Engineer: The target is the Tetracyclin repressor-like C-terminal group 31 domain-containing protein from Microbacterium sp. 69-10: MAGVAEWIARRELGDAGAPEITTRDEFVGALTRMIEVRSGPLAARTRARYALFLEADDDALRPLREQRTGMEAWVRSILARLGGDAAARNTTFLMAAGDGLLLHRLTVDPDAPIDDVVTRAIDAALQH

The starting nanobody is: QVQLQESGGGLVQAGGSLRLSCAASGTSLKYMDVGWYRQAPGKERELVAGINYDGKTNYADSVKSRFTISRDNAKNTVYLQMNSLKPEDTAVYYCAALDLDRNFKYYWGQGTQVTVSS

Folding the sequences together gives this model.
């Protein structure tokens, strides 16, 4: 697949801000790309984040928790848009599935499939 | 907060050159895919050139061999070198970046005008 810059070019822009994810397929694509990059070429950064969460004290973790809370809010907003409050309540499930897949690829199988797992997790979060 | 600022646009004669800069603040471009886009009057915005966080590049066919995208992570800046400019390159040029590390959001600059006179 061409780089992410080509994906940006295919989306219509309504203002100077970032485009919103508005469909299930866009969400699957976004999470798939994120996991690919974080468990592949950015794997060292992902390992460092997990290691800090497991080893650091509460004060050292505050910036990482704030970053993680922001990611969680972003996921919640998309689930709410796609499937309402019911889907948004499944935010923790989807975050856990993503973390589990990242950890599996970092530790056991760097070639574990991403798209199928992300698709199933999003469909489960949307209750299908 | 993340901001992208383009610079280097202007008026140039056909056959001339310009170098556009996209400087980022509030984040590091090291973990971002960055693209240059342009929009001519009455036309849709189109990708001109892209550079991934790992350095891979891609170009629209209309600018291939004439334009070169590059990144300087130490200066937190992405460049577009535009050579052999043609009147049809006249457009507002936008820098856009995708944050692969934190939230997978796009950020856009305000644009810089490039005008190529015949």
């Amino acid at each position: 697949m061409a780089g992410v810059a080509e994906w940006i070019a295919r989306r219509e822009l309504g203002d100077a801000g970032a485009p919103e994810i508005t469909t299930r397929d866009e969400f699957v694509g976004a999470l798939t790309r994120m996991i690919e990059v974080r468990s592949g070429p950015l794997a060292a950064r992902t390992r460092a984040r997990y290691a800090l969460f497991l080893e650091a004290d509460d004060d050292a973790l505050r910036p990482l928790r704030e970053q993680r809370t922001g990611m969680e809010a972003w996921v919640r907003s998309i689930l709410a848009r796609l499937g309402g409050d019911a889907a948004a309540r499944n935010t923790t499930f989807l975050m856990a599935a993503g973390d589990g897949l990242l950890l599996h690829r970092l530790t056991v199988d760097p070639d574990a499939p991403i798209d199928d797992v992300v698709t199933r997790a999003i469909d489960a979060a949307l209750q299908h | 907060q993340v901001q992208l600022q383009e610079s280097g646009g202007g008026l140039v004669q056909a056959g001339g050159s310009l170098r556009l800069s996209c400087a980022a603040s509030g984040t590091s471009l090291k973990y971002m895919d960055v693209g240059w886009y342009r929009q001519a009057p009455g036309k849709e915005r189109e990708l001109v050139a892209g550079i991934n966080y790992d350095g891979k590049t891609n170009y629209a066919d209309s600018v291939k061999s004439r334009f070169t995208i590059s990144r300087d992570n130490a200066k937190n800046t992405v460049y577009l070198q535009m050579n052999s400019l043609k009147p049809e390159d006249t457009a507002v040029y936008y820098c856009a970046a995708l944050d692969l590390d934190r939230n997978f959001k796009y950020y856009w600059g305000q644009g810089t005008q490039v005008t190529v006179s015949s």

Analyst: All structures and mutation effects here are computed predictions, not measurements.

Engineer: Numbering sequentially along each chain, the first variant has Asp54Asn in the binder's CDR2 and Tyr106Glu in CDR3. What happens?

Analyst: The starting design has no reliable pose, so the old contacts are unknown. Predicted binding becomes much stronger, and this variant is now the incumbent, the design that later mutations build on. Asn54 only grazes target Glu36, and Glu106 grazes target Ile8 and Gly17. Such light contacts don't explain the gain.

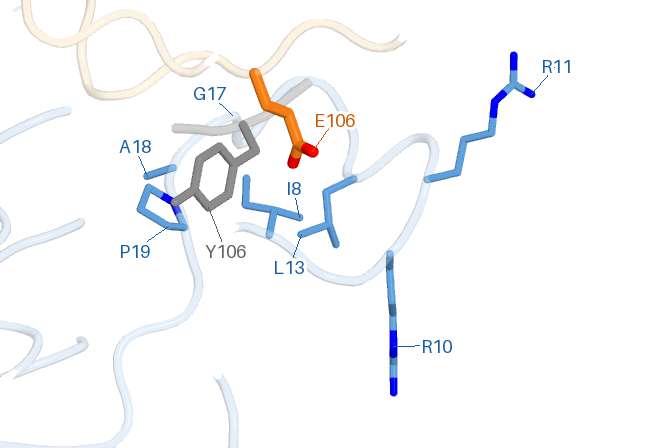
Tyr106Glu, with the old side chain gray, the new one orange, and target residues including Ile8, Gly17 and Pro19 blue. Each close-up shows one of several predicted models, with close polar atoms joined by dashes; a bond that most other predictions lack is treated as absent in the text.

Engineer: What about Asn52Tyr in CDR2 with Arg102Tyr in CDR3? Asn52 just brushes target Arg33, and Arg102 brushes target Gln67.

Analyst: Predicted affinity increases, and both mutations carry forward. Tyr52 lies against target Arg33, and Tyr102 against target Arg38 and Arg49. Aromatic rings can stack on arginines, and removing a positive charge may suit this basic patch, though neither mutation is tested alone.

The pose also moves. Binder Leu100 gains contacts with target Met34 and Arg38, and binder Phe104 with target Gly70. The losses include a salt bridge from binder Asp101 to target Arg38.

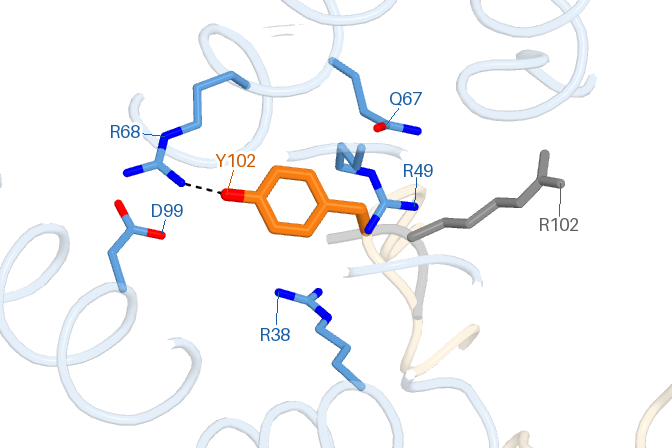
Arg102Tyr near target Arg38, Arg49 and Gln67, with the old binder overlaid on the new pose.

Engineer: In CDR3, Leu98 rests on target Pro19, and Leu100 on target Arg33, Met34 and Val37, with its backbone hydrogen-bonded to target Arg38. How do Leu98Val and Leu100Val fare?

Analyst: Predicted binding is far weaker, so the leucines stay. In an altered pose, Val98 meets target Ile8, while Val100 keeps its packing partners but loses the hydrogen bond. Some contacts form elsewhere, but binder Asp33 and Tyr52 stop packing against target Arg33. The shorter valines may be unable to fill the same space without moving the binder.

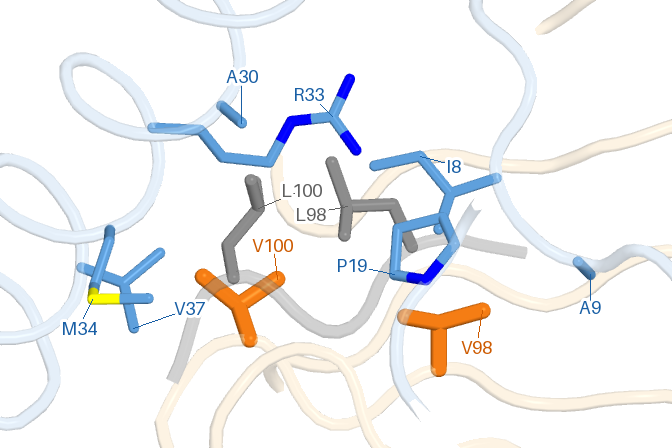
Leu98Val and Leu100Val among target Ile8, Pro19, Arg33, Met34 and Val37.

Engineer: Asp33 in the binder's CDR1 forms a salt bridge with the target's Arg33, and Phe104 in CDR3 sits among target Pro19, Gly70, Met71 and Trp74. What do Asp33Asn and Phe104Val do?

Analyst: They sharply decrease predicted affinity, and the incumbent stands. The variant can't be placed reliably. Asparagine lacks the charge for the salt bridge, and valine offers that hydrophobic patch less surface, so either could be responsible.

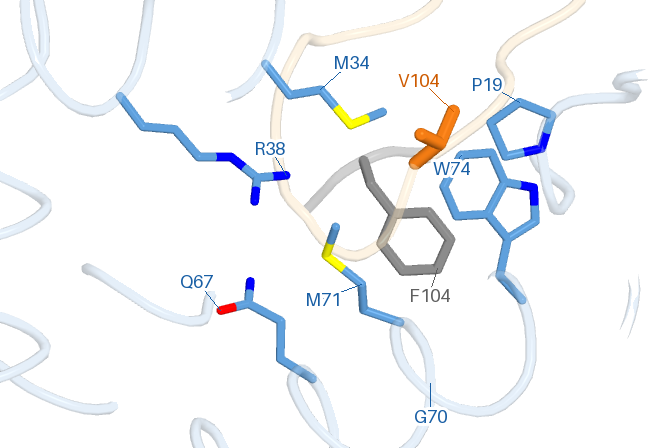
Phe104Val overlaid on the earlier pose, near target Pro19, Gly70, Met71 and Trp74.

Engineer: And Leu100Phe with Asn103Ser? Leu100 lies along the target helix bearing Met34 and Val37, while Asn103, also in CDR3, only skims target Gln67.

Analyst: This pair gives much weaker predicted binding and is dropped. Phe100 keeps leucine's partners and backbone hydrogen bond, and Ser103 makes no lasting contact. Binder Phe104 trades target Gly70 for Met34 as the pose changes. The larger ring might displace the loop, but the contacts don't explain so large a loss.

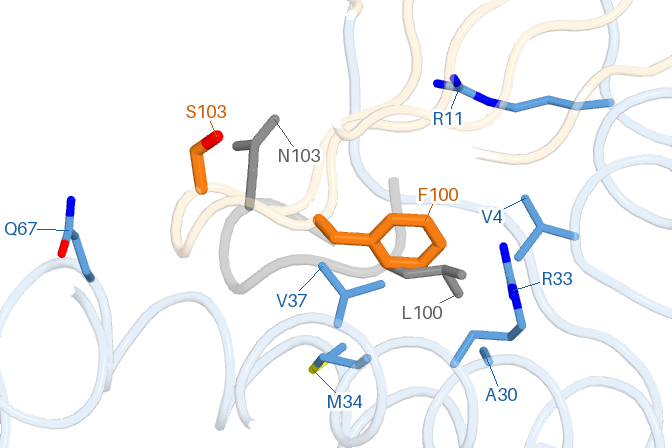
Leu100Phe and Asn103Ser with target Arg33, Met34, Val37 and Gln67.

Engineer: Tyr102Asp and Asn103His replace the ring against target Arg38 and Arg49 and the light contact with target Gln67. What follows?

Analyst: A large decrease in predicted affinity, so neither is kept. No dependable pose emerges. An acid might seem a natural partner for arginines, but tyrosine's broad face may matter more than charge here. The histidine could also contribute.

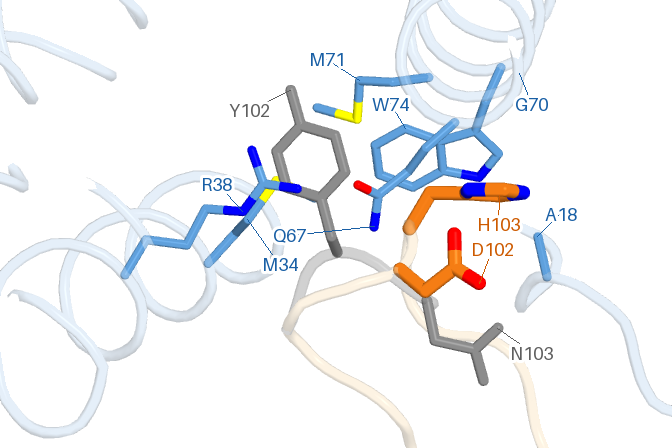
Tyr102Asp and Asn103His with target Arg38, Gln67 and Met71.

Engineer: Asp33Phe and Phe104Asn revisit the salt bridge to target Arg33 and the packing around target Trp74. How does that go?

Analyst: Predicted binding is much weaker, leaving the incumbent in place. The new contacts are too uncertain to describe. Phenylalanine can't form the salt bridge, and a small polar asparagine probably suits the hydrophobic patch poorly.

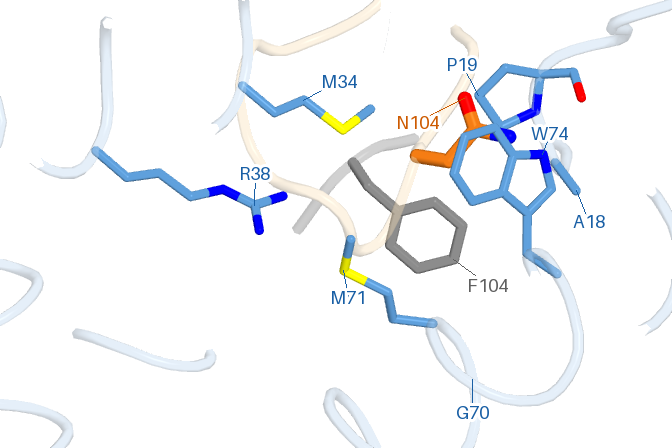
Phe104Asn overlaid on the earlier pose, beside target Pro19, Met71 and Trp74.

Engineer: What about Asp33Gln with Asp101Tyr in CDR3?

Analyst: Binder Asp33 pairs with target Arg33. Binder Asp101 forms salt bridges with the target's Arg45 and Arg49, touches its Leu42, and makes a backbone hydrogen bond to its Arg38. With both replaced, predicted affinity decreases steeply, so the aspartates stay. The pose is unresolved, but removing these acids plausibly costs the binder its charge match with an arginine-rich surface.

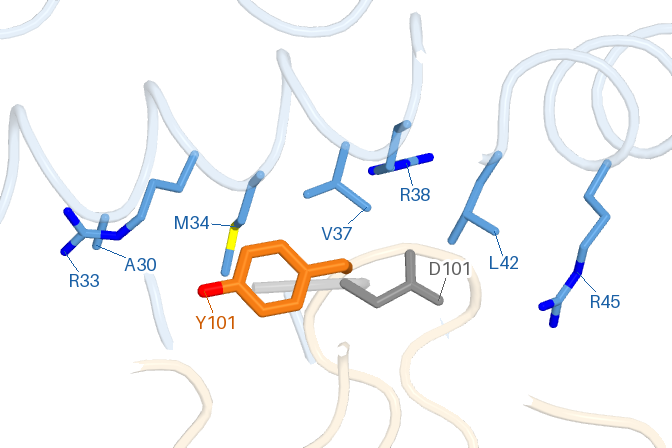
Asp101Tyr with target Arg38, Leu42 and Arg45.

Engineer: Tyr53 in CDR2 leans on the target's Arg33 and Val37 and hydrogen-bonds to its Glu36, while Leu98 covers target Pro19. What comes of Tyr53Arg and Leu98Phe?

Analyst: Far weaker predicted binding, and the incumbent holds. There is no trustworthy pose to inspect. Arg53 may be repelled by target Arg33, or Phe98 may be too bulky for leucine's place.

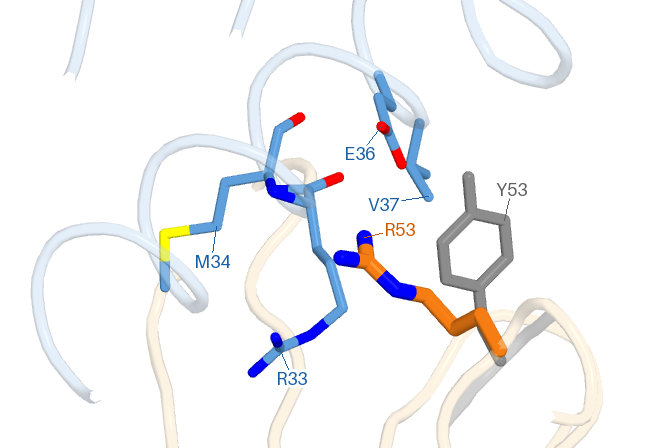
Tyr53Arg overlaid on the earlier pose, near target Arg33, Glu36 and Val37.

Engineer: Phe104Tyr adds a hydroxyl to the ring beside target Met71 and Trp74. Glu106Leu changes a residue that touches target Pro19 and shares a backbone hydrogen bond with target Gly17. What do they do together?

Analyst: Predicted affinity decreases greatly, and both are discarded. Leu106 keeps those contacts and adds target Trp7. In the shifted pose, Tyr104 meets the target's Met34 and Trp74 but leaves its Pro19, Gly70 and Met71. The hydroxyl may be hard to bury there, although the lost charge at binder position 106 could matter too.

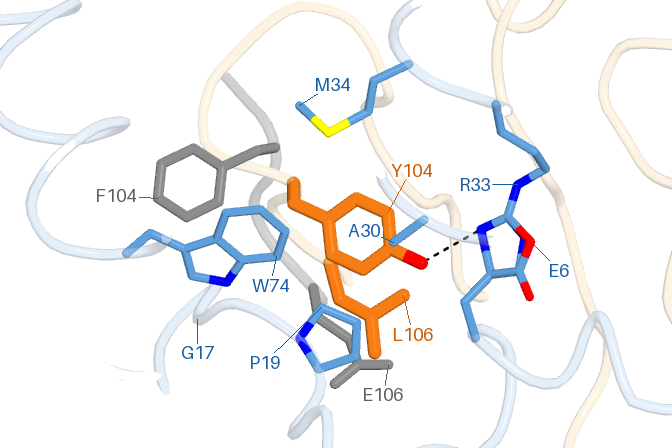
Phe104Tyr and Glu106Leu with target Gly17, Pro19, Met34 and Trp74.

Engineer: How about Tyr52Ser and Tyr107Arg? Tyr52 contacts target Arg33, and Tyr107, at the end of CDR3, rests on Ala16 in a target loop.

Analyst: The variant is predicted to bind much more weakly, so both tyrosines remain. Its placement is uncertain. Serine is probably too short to cover the target arginine, and a charged Arg107 may be a poor partner for alanine.

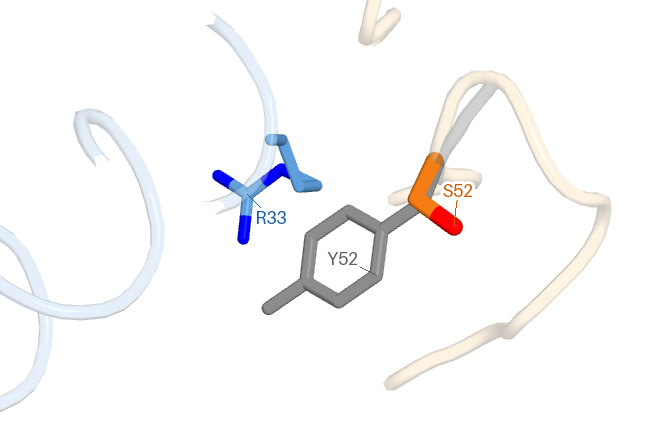
Tyr52Ser overlaid on the earlier pose, beside target Arg33.

Engineer: Gly26 in CDR1 has no consistent target contact, whereas Tyr102 meets target Arg38 and Arg49. What happens with Gly26Ala and Tyr102Pro?

Analyst: Predicted affinity decreases substantially, and the incumbent is unchanged. Ala26 still has no partner, and Pro102 contacts target Gln67 instead of the arginines. As the pose adjusts, binder Asp101 swaps its backbone hydrogen bond to target Arg38 for a salt bridge. Losing the aromatic ring and constraining the loop are plausible causes, though an indirect effect of Ala26 can't be excluded.

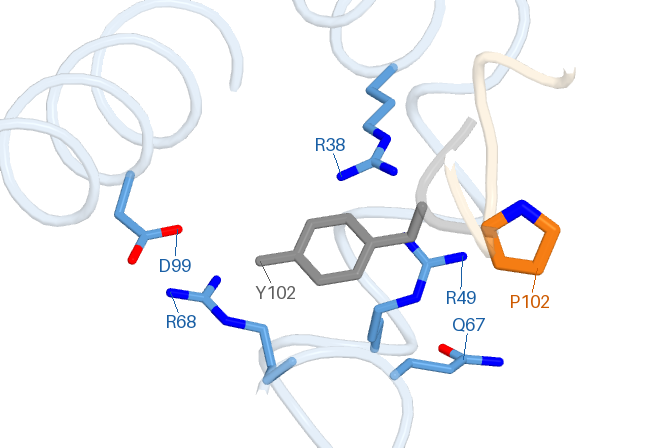
Tyr102Pro with target Arg38, Arg49, Gln67 and Arg68.

Engineer: And Met32Tyr in CDR1 with Asn58Lys in CDR2? Neither old residue touches the target consistently.

Analyst: Predicted binding is stronger, making this the new incumbent. Tyr32 has no steady partner either, and Lys58 only just reaches target Glu26. Charge attraction there might help, or Tyr32 might support the binder's loops, but the contacts don't settle it.

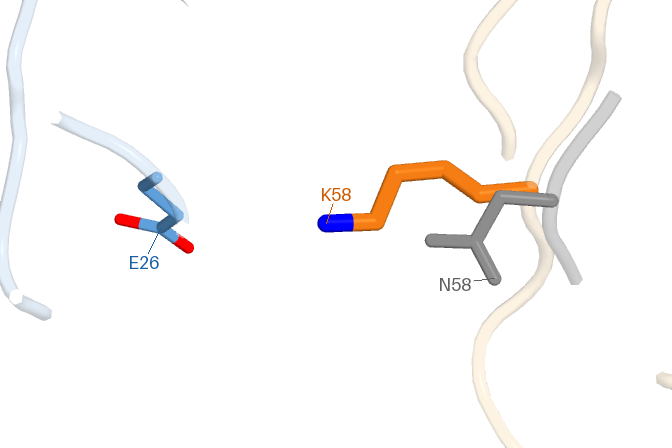
Asn58Lys beside target Glu26.

Engineer: Binder Tyr102 now touches the target's Gln67 and Arg68 as well as Arg38 and Arg49, and binder Phe104 still sits by target Met71 and Trp74. What do Tyr102Glu and Phe104Asn give?

Analyst: Much weaker predicted binding, so neither carries forward. No reliable pose is found. As with aspartate earlier, an acid at binder position 102 may not make up for aromatic packing, but losing Phe104 could also account for the result.

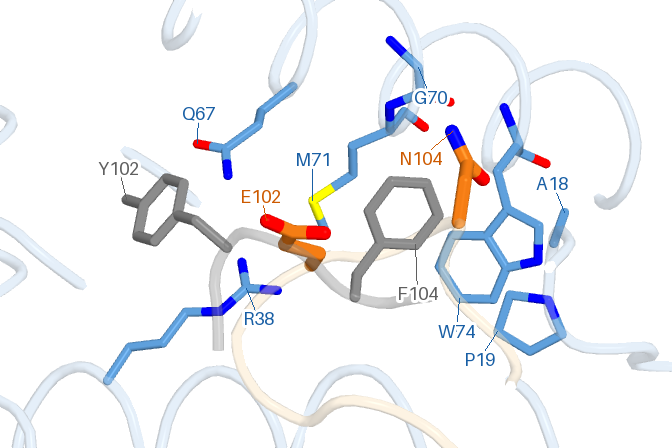
Tyr102Glu and Phe104Asn overlaid on the earlier pose, near target Arg38, Gln67, Met71 and Trp74.

Engineer: What about Leu100Tyr and Tyr107Asn? Leu100 still lies on target Arg33, Met34 and Val37, and Tyr107 on target Ala16.

Analyst: Predicted affinity decreases markedly, and the incumbent is retained. The variant's pose is unclear. Tyrosine may be too large or polar for leucine's site, and asparagine offers the target loop less packing surface.

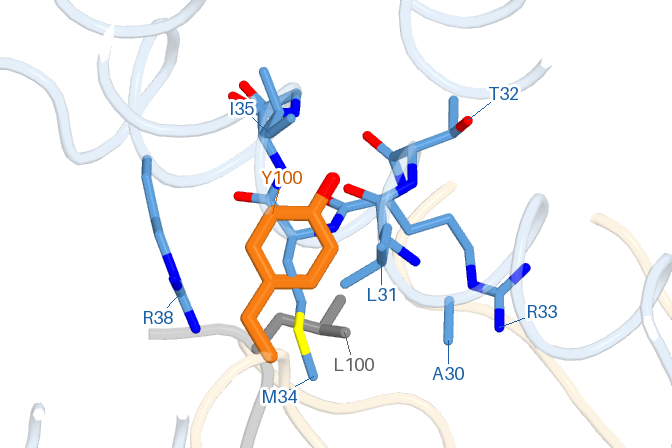
Leu100Tyr overlaid on the earlier pose, near target Arg33, Met34 and Arg38.

Engineer: Which design is best overall?

Analyst: The one carrying Met32Tyr, Asn52Tyr, Asp54Asn, Asn58Lys, Arg102Tyr and Tyr106Glu. Its interface is confidently modelled, and its predicted binding is far stronger than the starting design's: QVQLQESGGGLVQAGGSLRLSCAASGTSLKYYDVGWYRQAPGKERELVAGIYYNGKTKYADSVKSRFTISRDNAKNTVYLQMNSLKPEDTAVYYCAALDLDYNFKEYWGQGTQVTVSS

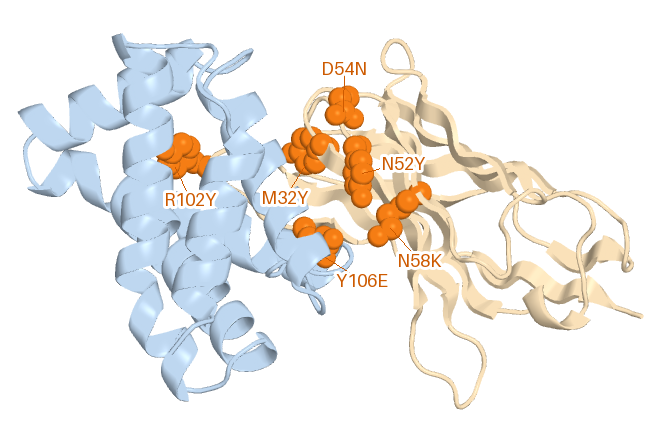
The final complex, with the target pale blue, the binder pale orange, and side chains that differ from the start as orange spheres.

Engineer: So what does this target want from a binder?

Analyst: The predictions favor acids and tyrosines facing its helical arginines. Binder Asp33 pairs with target Arg33, and binder Asp101 with target Arg45 and Arg49. The binder's Tyr52 and Tyr53 cover target Arg33, while its Tyr102 covers target Arg38 and Arg49.

They also favor well-sized hydrophobic side chains in CDR3: Leu98 on target Pro19 and Met34, Leu100 on target Met34 and Val37, and Phe104 by target Met71 and Trp74. Binder Glu106 and Tyr107 hold the target loop from Ala16 to Pro19, and the binder's framework Arg45 pairs with target Glu20.

On the binder, they disfavor neutralizing Asp33 or Asp101, resizing the two leucines, replacing those tyrosines, or making Phe104 smaller or more polar. Because the mutations all come in pairs, each single-position preference remains an inference.